# Fitting a helical minibinder to a DUF6382 protein

The site on this DUF6382 domain-containing protein from Eubacteriales posed a problem of mixed chemistry. Its helices and loops placed oily side chains among acidic and basic ones, so a binder had to cover nonpolar surface while leaving nearby charges with either water or a partner.

Target sequence: MWENKEFRIRLEENSMKDFEKIMLTSGECSIFIPMGFIREGSGEYGSYNCSGFAPLNSYRIERTEDALYILENVLLILKRSVEYFIDPSKVKITNETVFYNKDTGQVKIAYVPLLKEEMNLKKNLVKFIGQLKSEIRDDKENYLVEAAKYIYFHNYYLREMINKVGVLKRQVYTEENAGKS

Starting 64-residue minibinder: GKELVEKLKKNADELIKIIKAGKLDEKGERVLFEVKRLLEEVLGENPKIGIALIKEFFRKIREN

This is the structural model for those sequences.
Amino acid sequence: MWENKEFRIRLEENSMKDFEKIMLTSGECSIFIPMGFIREGSGEYGSYNCSGFAPLNSYRIERTEDALYILENVLLILKRSVEYFIDPSKVKITNETVFYNKDTGQVKIAYVPLLKEEMNLKKNLVKFIGQLKSEIRDDKENYLVEAAKYIYFHNYYLREMINKVGVLKRQVYTEENAGKS
Amino acid sequence: GKELVEKLKKNADELIKIIKAGKLDEKGERVLFEVKRLLEEVLGENPKIGIALIKEFFRKIREN
């Protein structure tokens, strides 16, 4: 299944500081897909070992509760990134860089640094929620809209965003179970 | 020099306390920014010392 256990992305010149490379290659960053650095020709590439994980765009996440679970885990990863000296706003968050292991339910991110002009965490999270919403088929995507509104219109920290998404996830769960009676 | 390394250690110890207390908020973000800035300066002046300080940070964050 995952014979393509290595994945490469061209990195923009000077997109990473030396300490970031040290942290990301240390083997200590459990929240990120394992990566190394390869120089080929005039370019530098991030090389990612995705064994067991596939990007979200290789799945069909059609249930709102599952999308909220993924979003909650992405926010938790961003909150923990500071333990590795990684600025949460510098992390690219798309259905191509967020990875999921369907067997364990674990979420990781392939760290791809954003350029300074792209570093708008709230805007990037709202865009990511839009990607999740586009695949929903359970008629509960309004909960993702509520998550996006909360994140966009309020000046909250990651902890508060995580709490809000957790509440929304539980509300979806409760609504699903009430509908089964 | 020595002043830069001491300032980095002081700010890194503060960051560790904030992380372990689970209080990484606006104040914690400012301390993180300062640690990153100082670390870049130390790495620029003496990479060996900078790497040693990164390893010490990992050890301390893993301690209770």

Every structure and outcome here came from computation, and none was measured. Each mutant was compared with the parent, meaning the best design up to that point. All replacements were in the binder.

## 1. Position 29

Lysine in place of Glu29 was likely a setback. The replacement reversed a charge on helix 2, but neither the starting design nor the mutant could be placed reliably on the target, so no contact explained the loss.

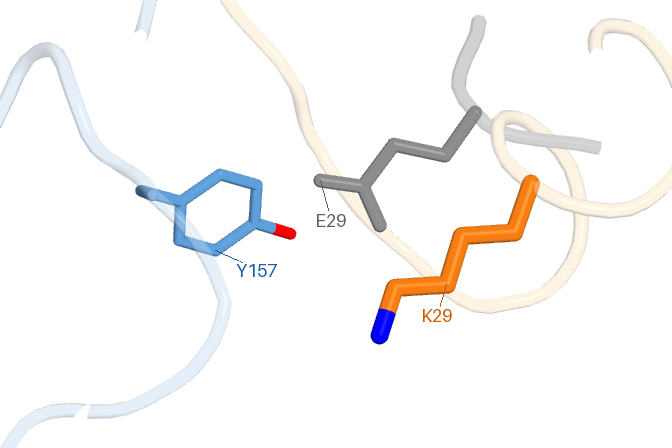
Lysine in place of Glu29 near target Tyr157, with the old side chain in gray, the new one in orange and the target in blue. Dashes in these pictures mark polar contacts in a single prediction; the text goes by what most predictions agree on, which may be fewer bonds.

## 2. Position 57

Valine in place of Phe57 reduced predicted affinity. Valine is smaller and less suited to a helix, so it may have weakened helix 3 or its packing, although the binding geometry was too uncertain to tell.

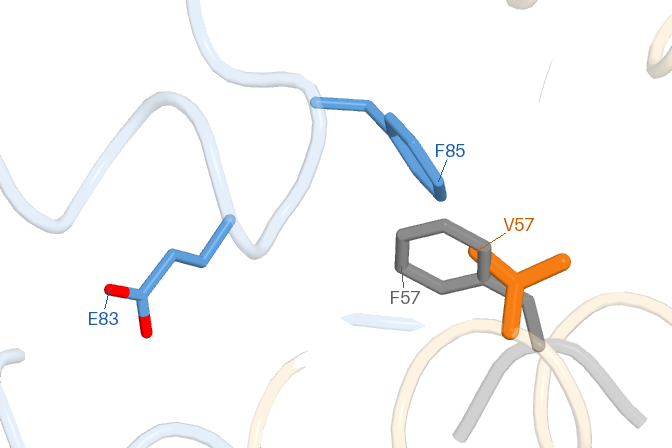
Valine in place of Phe57, with target Glu83 and Phe85.

## 3. Positions 25 and 40

With methionine in place of Asp25 and tyrosine in place of Glu40, the mutant was predicted to bind more loosely than the parent. Acids in a loop and on helix 2 gave way to larger, neutral side chains. No dependable pose emerged, and the pairing left their separate effects unknown.

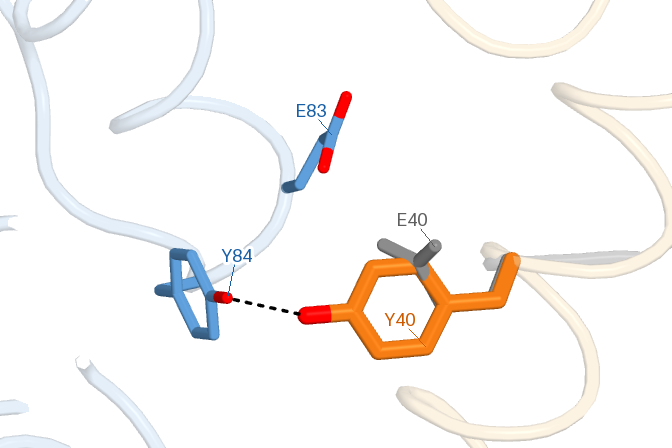
Tyrosine in place of Glu40 near target Glu83 and Tyr84, with the parent overlaid on the mutant's pose.

## 4. Positions 32 and 40

Phenylalanine in place of Leu32, together with histidine in place of Glu40, was likely a step backward. Both put rings on helix 2. With no trustworthy contacts to compare, neither could be singled out as the cause.

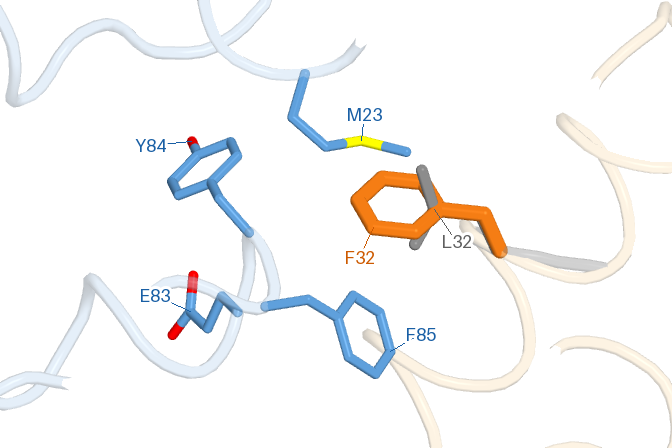
Phenylalanine in place of Leu32 near target Met23, Glu83, Tyr84 and Phe85, with the parent overlaid on the mutant's pose.

## 5. Positions 35 and 51

Alanine in place of Val35 and phenylalanine in place of Ile51 lowered the expected affinity. Shrinking a side chain on helix 2 while enlarging one on helix 3 might have disturbed the binder's own packing, but the interface remained unresolved.

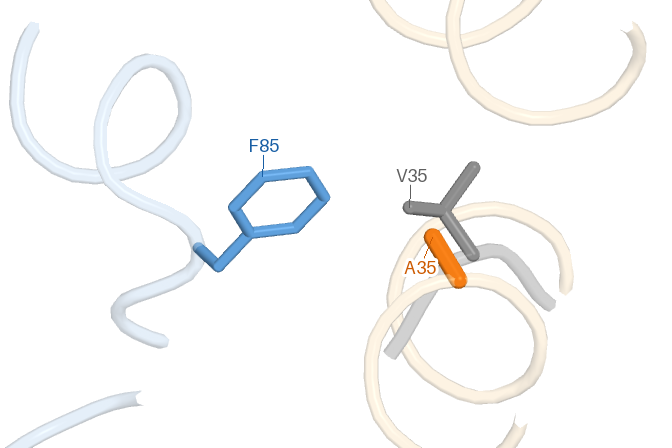
Alanine in place of Val35, with target Phe85.

## 6. Position 22

Arginine in place of Gly22 gave a looser predicted binder than the parent. A flexible loop residue acquired a long, positively charged side chain. The uncertain placement on the target left open whether charge, bulk or backbone freedom mattered.

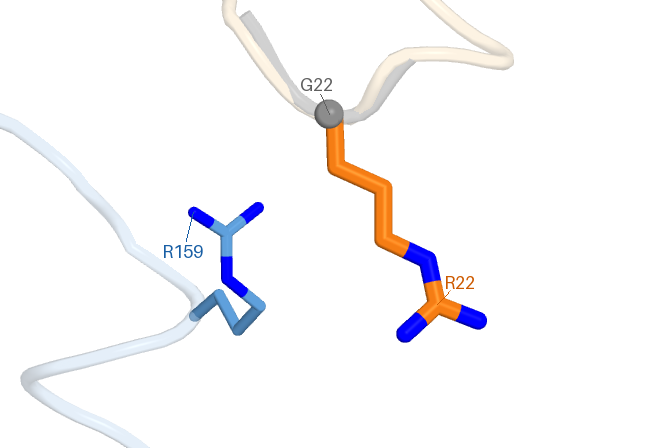
Arginine in place of Gly22 near target Arg159, with the parent overlaid on the mutant's pose.

## 7. Positions 54 and 58

Methionine in place of Ile54 and lysine in place of Phe58 were likely a wash. Helix 3 lost an aromatic ring and gained a charge, but a tie between two designs without a settled pose said little about what either position needed.

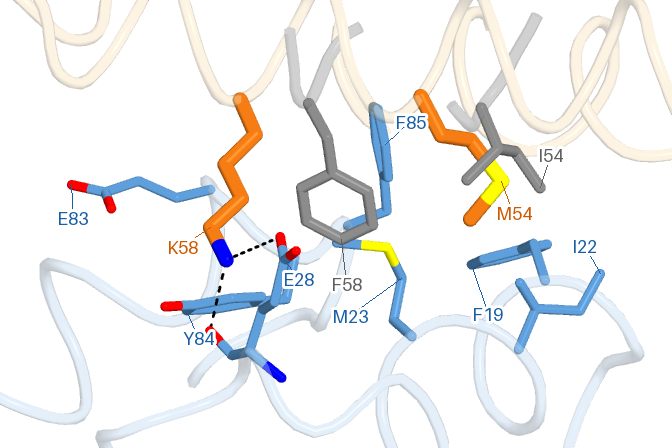
Methionine in place of Ile54 and lysine in place of Phe58, with target residues including Met23, Glu28, Tyr84 and Phe85.

## 8. Position 26

Lysine in place of Glu26 was neutral for predicted affinity. It reversed a charge at the start of helix 2, and the binding arrangement stayed as ill defined as before.

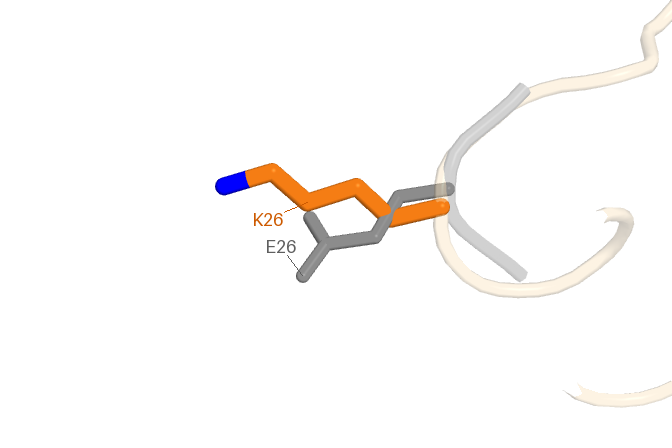
Lysine in place of Glu26, with the parent overlaid on the mutant's pose and no target residue near enough to draw.

## 9. Position 40

With tryptophan in place of Glu40, the mutant was expected to bind less tightly than the parent. Tyrosine and histidine here had appeared in unfavorable pairs, and this time a ring was unfavorable alone. That suggested a poor fit for aromatic side chains, though no reliable contacts showed why.

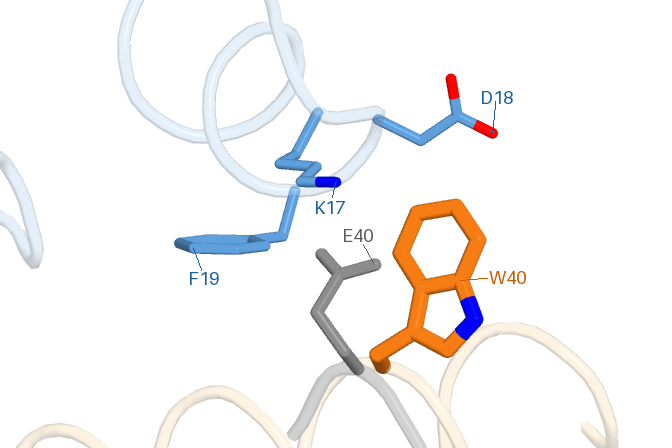
Tryptophan in place of Glu40, with target Lys17, Asp18 and Phe19.

## 10. Positions 43 and 58

Tryptophan in place of Leu43 and leucine in place of Phe58 likely made little difference. Moving aromatic bulk from helix 3 to helix 2 did not settle the binder on the target, and the pair was not kept.

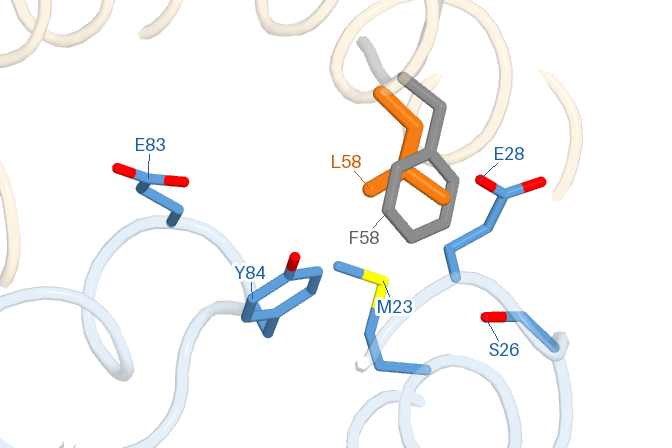
Leucine in place of Phe58, with target Met23, Ser26, Glu28, Glu83 and Tyr84.

## 11. Position 19

Tyrosine in place of Ile19 weakened the computed binding. A branched hydrocarbon on helix 1 became a larger ring with a polar tip, but the pose was too doubtful to supply an explanation. The starting design remained the parent.

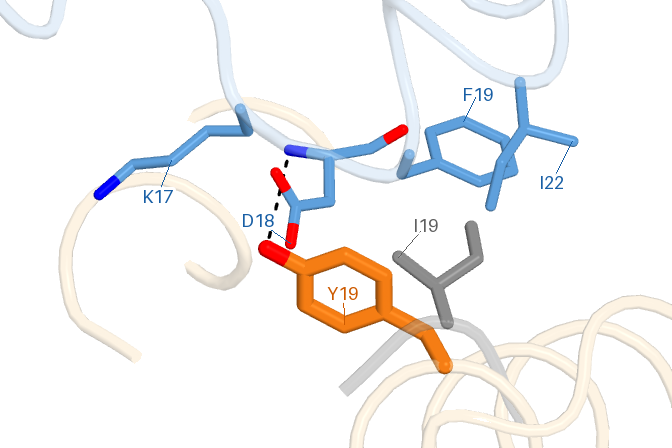
Tyrosine in place of binder Ile19 near target Lys17, Asp18, Phe19 and Ile22, with the parent overlaid on the mutant's pose.

## 12. Positions 24 and 36

Methionine in place of Leu24 and arginine in place of Lys36 gave a mutant predicted to bind far more tightly than the parent. Where the parent had no definite placement, this mutant had a readable interface. Met24, in the loop, lay against target Val82. Arg36, on helix 2, rested against target Phe19, Phe85 and Asp87, formed a salt bridge with target Glu20 and hydrogen-bonded to the backbone of target Phe85.

Arginine keeps lysine's charge but spreads it over a flat group that can donate hydrogen bonds in several directions. That plausibly helped anchor helix 2, despite the like charge of target Lys90 nearby. Neither replacement was tested alone, so the gain belonged to the pair, and both were carried forward.

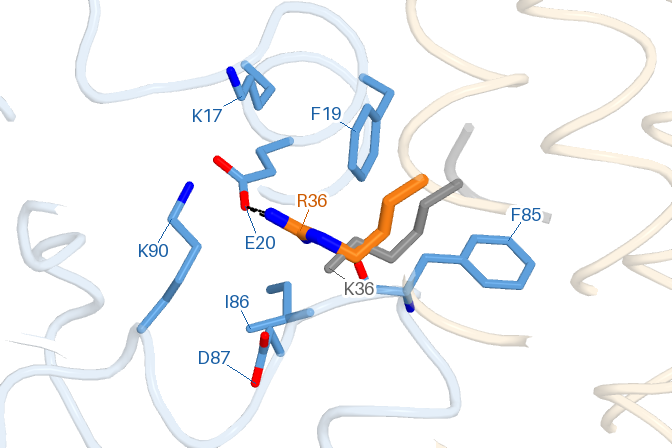
Arginine in place of Lys36, with target residues including Phe19, Glu20, Phe85, Asp87 and Lys90.

## 13. Position 61

Tyrosine in place of Ile61 was likely a setback. On helix 3, isoleucine had nestled against target Glu83 and Phe85, whereas tyrosine kept no consistent contact with the target. The longer, rigid side chain probably did not fit the same space. Binder Leu32 gained contact with target Val82, apparently too little to compensate, and Ile61 stayed.

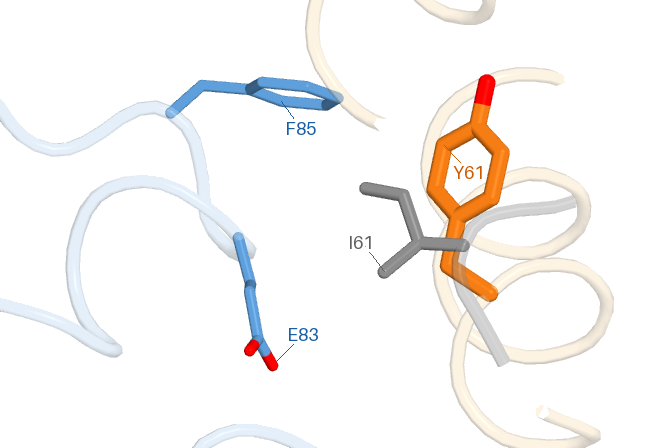
Tyrosine in place of Ile61, with target Glu83 and Phe85.

## 14. Position 62

Lysine in place of Arg62 left predicted affinity about unchanged. Near the end of helix 3, arginine had formed a salt bridge with target Glu28 and a hydrogen bond to its backbone. Lysine retained only the salt bridge, while binder Leu32 picked up contact with target Val82. The positive charge seemed to matter more than the group carrying it. The parent kept Arg62.

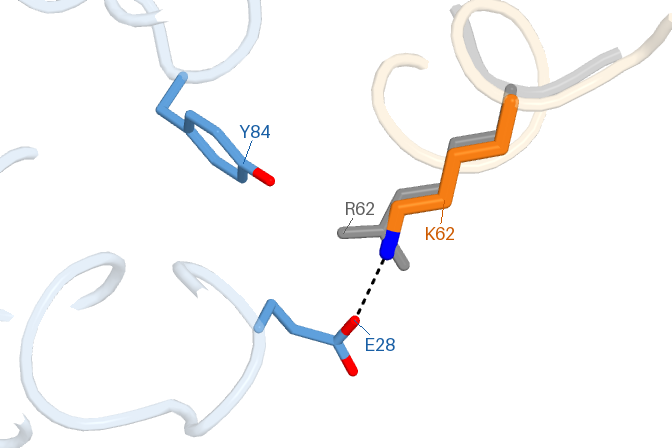
Lysine in place of Arg62, with target Glu28 and Tyr84.

## 15. Position 40

With glutamine in place of Glu40, the mutant was modelled as binding about as tightly as the parent. Glutamate, on helix 2, had leaned on target Lys17. Glutamine touched target Lys17, Asp18 and Phe19 and hydrogen-bonded to both the side chain and backbone of Asp18.

A neutral amide suits an acidic neighbor, but its hydrogen bonds may merely have replaced bonds to water, and it gave up any charge attraction to target Lys17. Glu40 was retained.

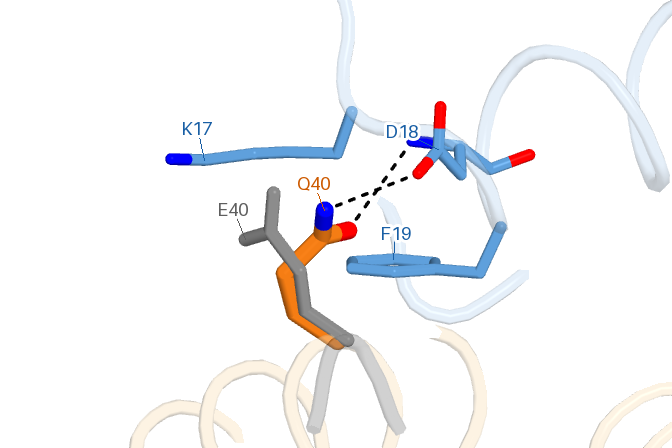
Glutamine in place of Glu40, with target Lys17, Asp18 and Phe19.

## 16. Position 22

Aspartate in place of Gly22 was likely an improvement. The backbone of this loop residue already hydrogen-bonded to target Arg159. Aspartate preserved that bond and added a salt bridge with target Lys79, while the backbone of binder Glu26 gained a hydrogen bond to target Tyr157.

An acid appeared to complement this basic patch. That reading also fitted the earlier loss with arginine, though it had been tried in a different parent. Asp22 was carried forward.

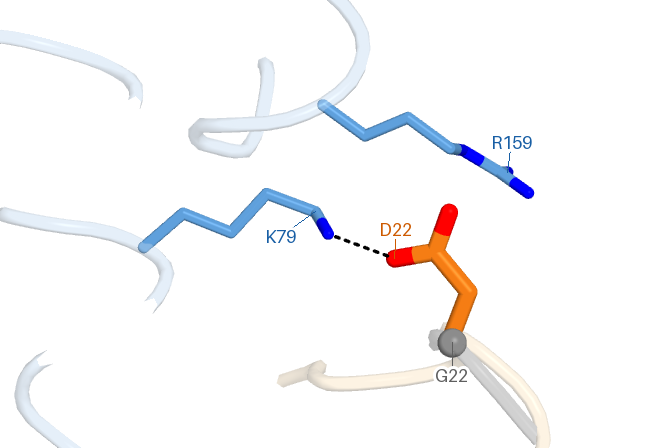
Aspartate in place of Gly22, with target Lys79 and Arg159.

## 17. Position 32

Phenylalanine in place of Leu32 enhanced predicted affinity. From helix 2, leucine had touched target Phe85, and the broader ring also reached target Val82 and Asp87, probably covering this surface more fully.

Other contacts shifted too. Binder Glu29 met target Tyr157, and binder Phe33 met target Asp87. Binder Glu40 formed a salt bridge with target Lys17 and left the like charge of target Asp18, giving up its hydrogen bond to that residue's backbone. Binder Leu15 lost contact with target Phe85.

The same replacement had been part of the unfavorable mutant 4, so either the accompanying histidine or the different parent presumably accounted for the contrast. Phe32 was kept.

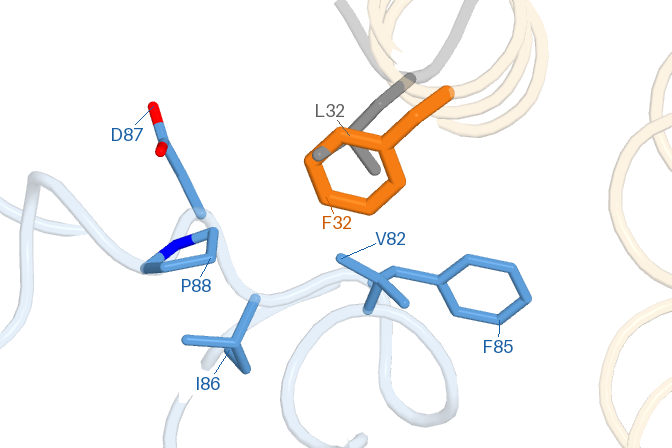
Phenylalanine in place of Leu32, with target Val82, Phe85, Ile86, Asp87 and Pro88.

## The best design

Mutant 17 ranked highest in the series, combining Asp22, Met24, Phe32 and Arg36. It was predicted to bind far better than the starting design, with a confidently modelled interface.

Final sequence: GKELVEKLKKNADELIKIIKADKMDEKGERVFFEVRRLLEEVLGENPKIGIALIKEFFRKIREN

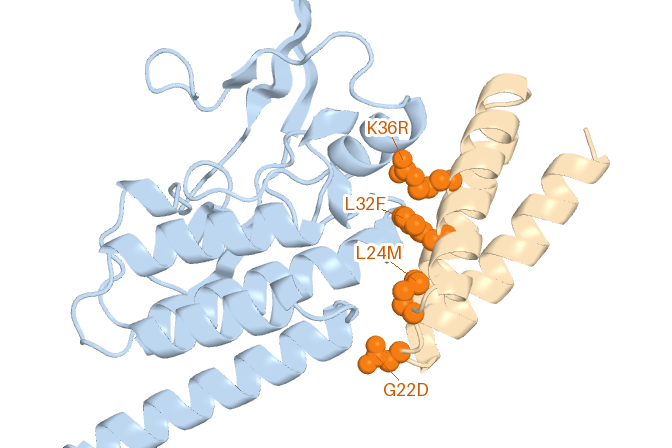
The whole final complex, with the target in pale blue, the binder in pale orange and side chains that differ from the start as orange spheres.

## What this target wants from a binder

The predictions favored a nonpolar face centered on target Phe85, which was surrounded by binder Phe32, Val35, Leu39, Ile54 and Phe57. Binder Leu43 extended that face to target Phe19 and Ile22, binder Phe58 to target Met23 and Tyr84, and binder Ile19 and Ile61 to the region around target Glu83. Size preferences were local: phenylalanine outranked leucine at binder position 32, while isoleucine outranked tyrosine at 19 and 61.

Around that face, the predictions favored complementary charges: an acid at binder position 22 for target Lys79, either arginine or lysine at 62 for target Glu28, and arginine at 36 for target Glu20. The support for Arg36 was shared with Met24, although only Arg36 remained in contact in the final model. Binder position 40 accepted glutamate or glutamine.

The replacements to avoid, by these predictions, were tyrosine at binder positions 19 and 61, tryptophan at 40, valine at 57, arginine at 22 and lysine at 29. All but the one at 61 were judged without a reliable pose, which made those warnings less certain.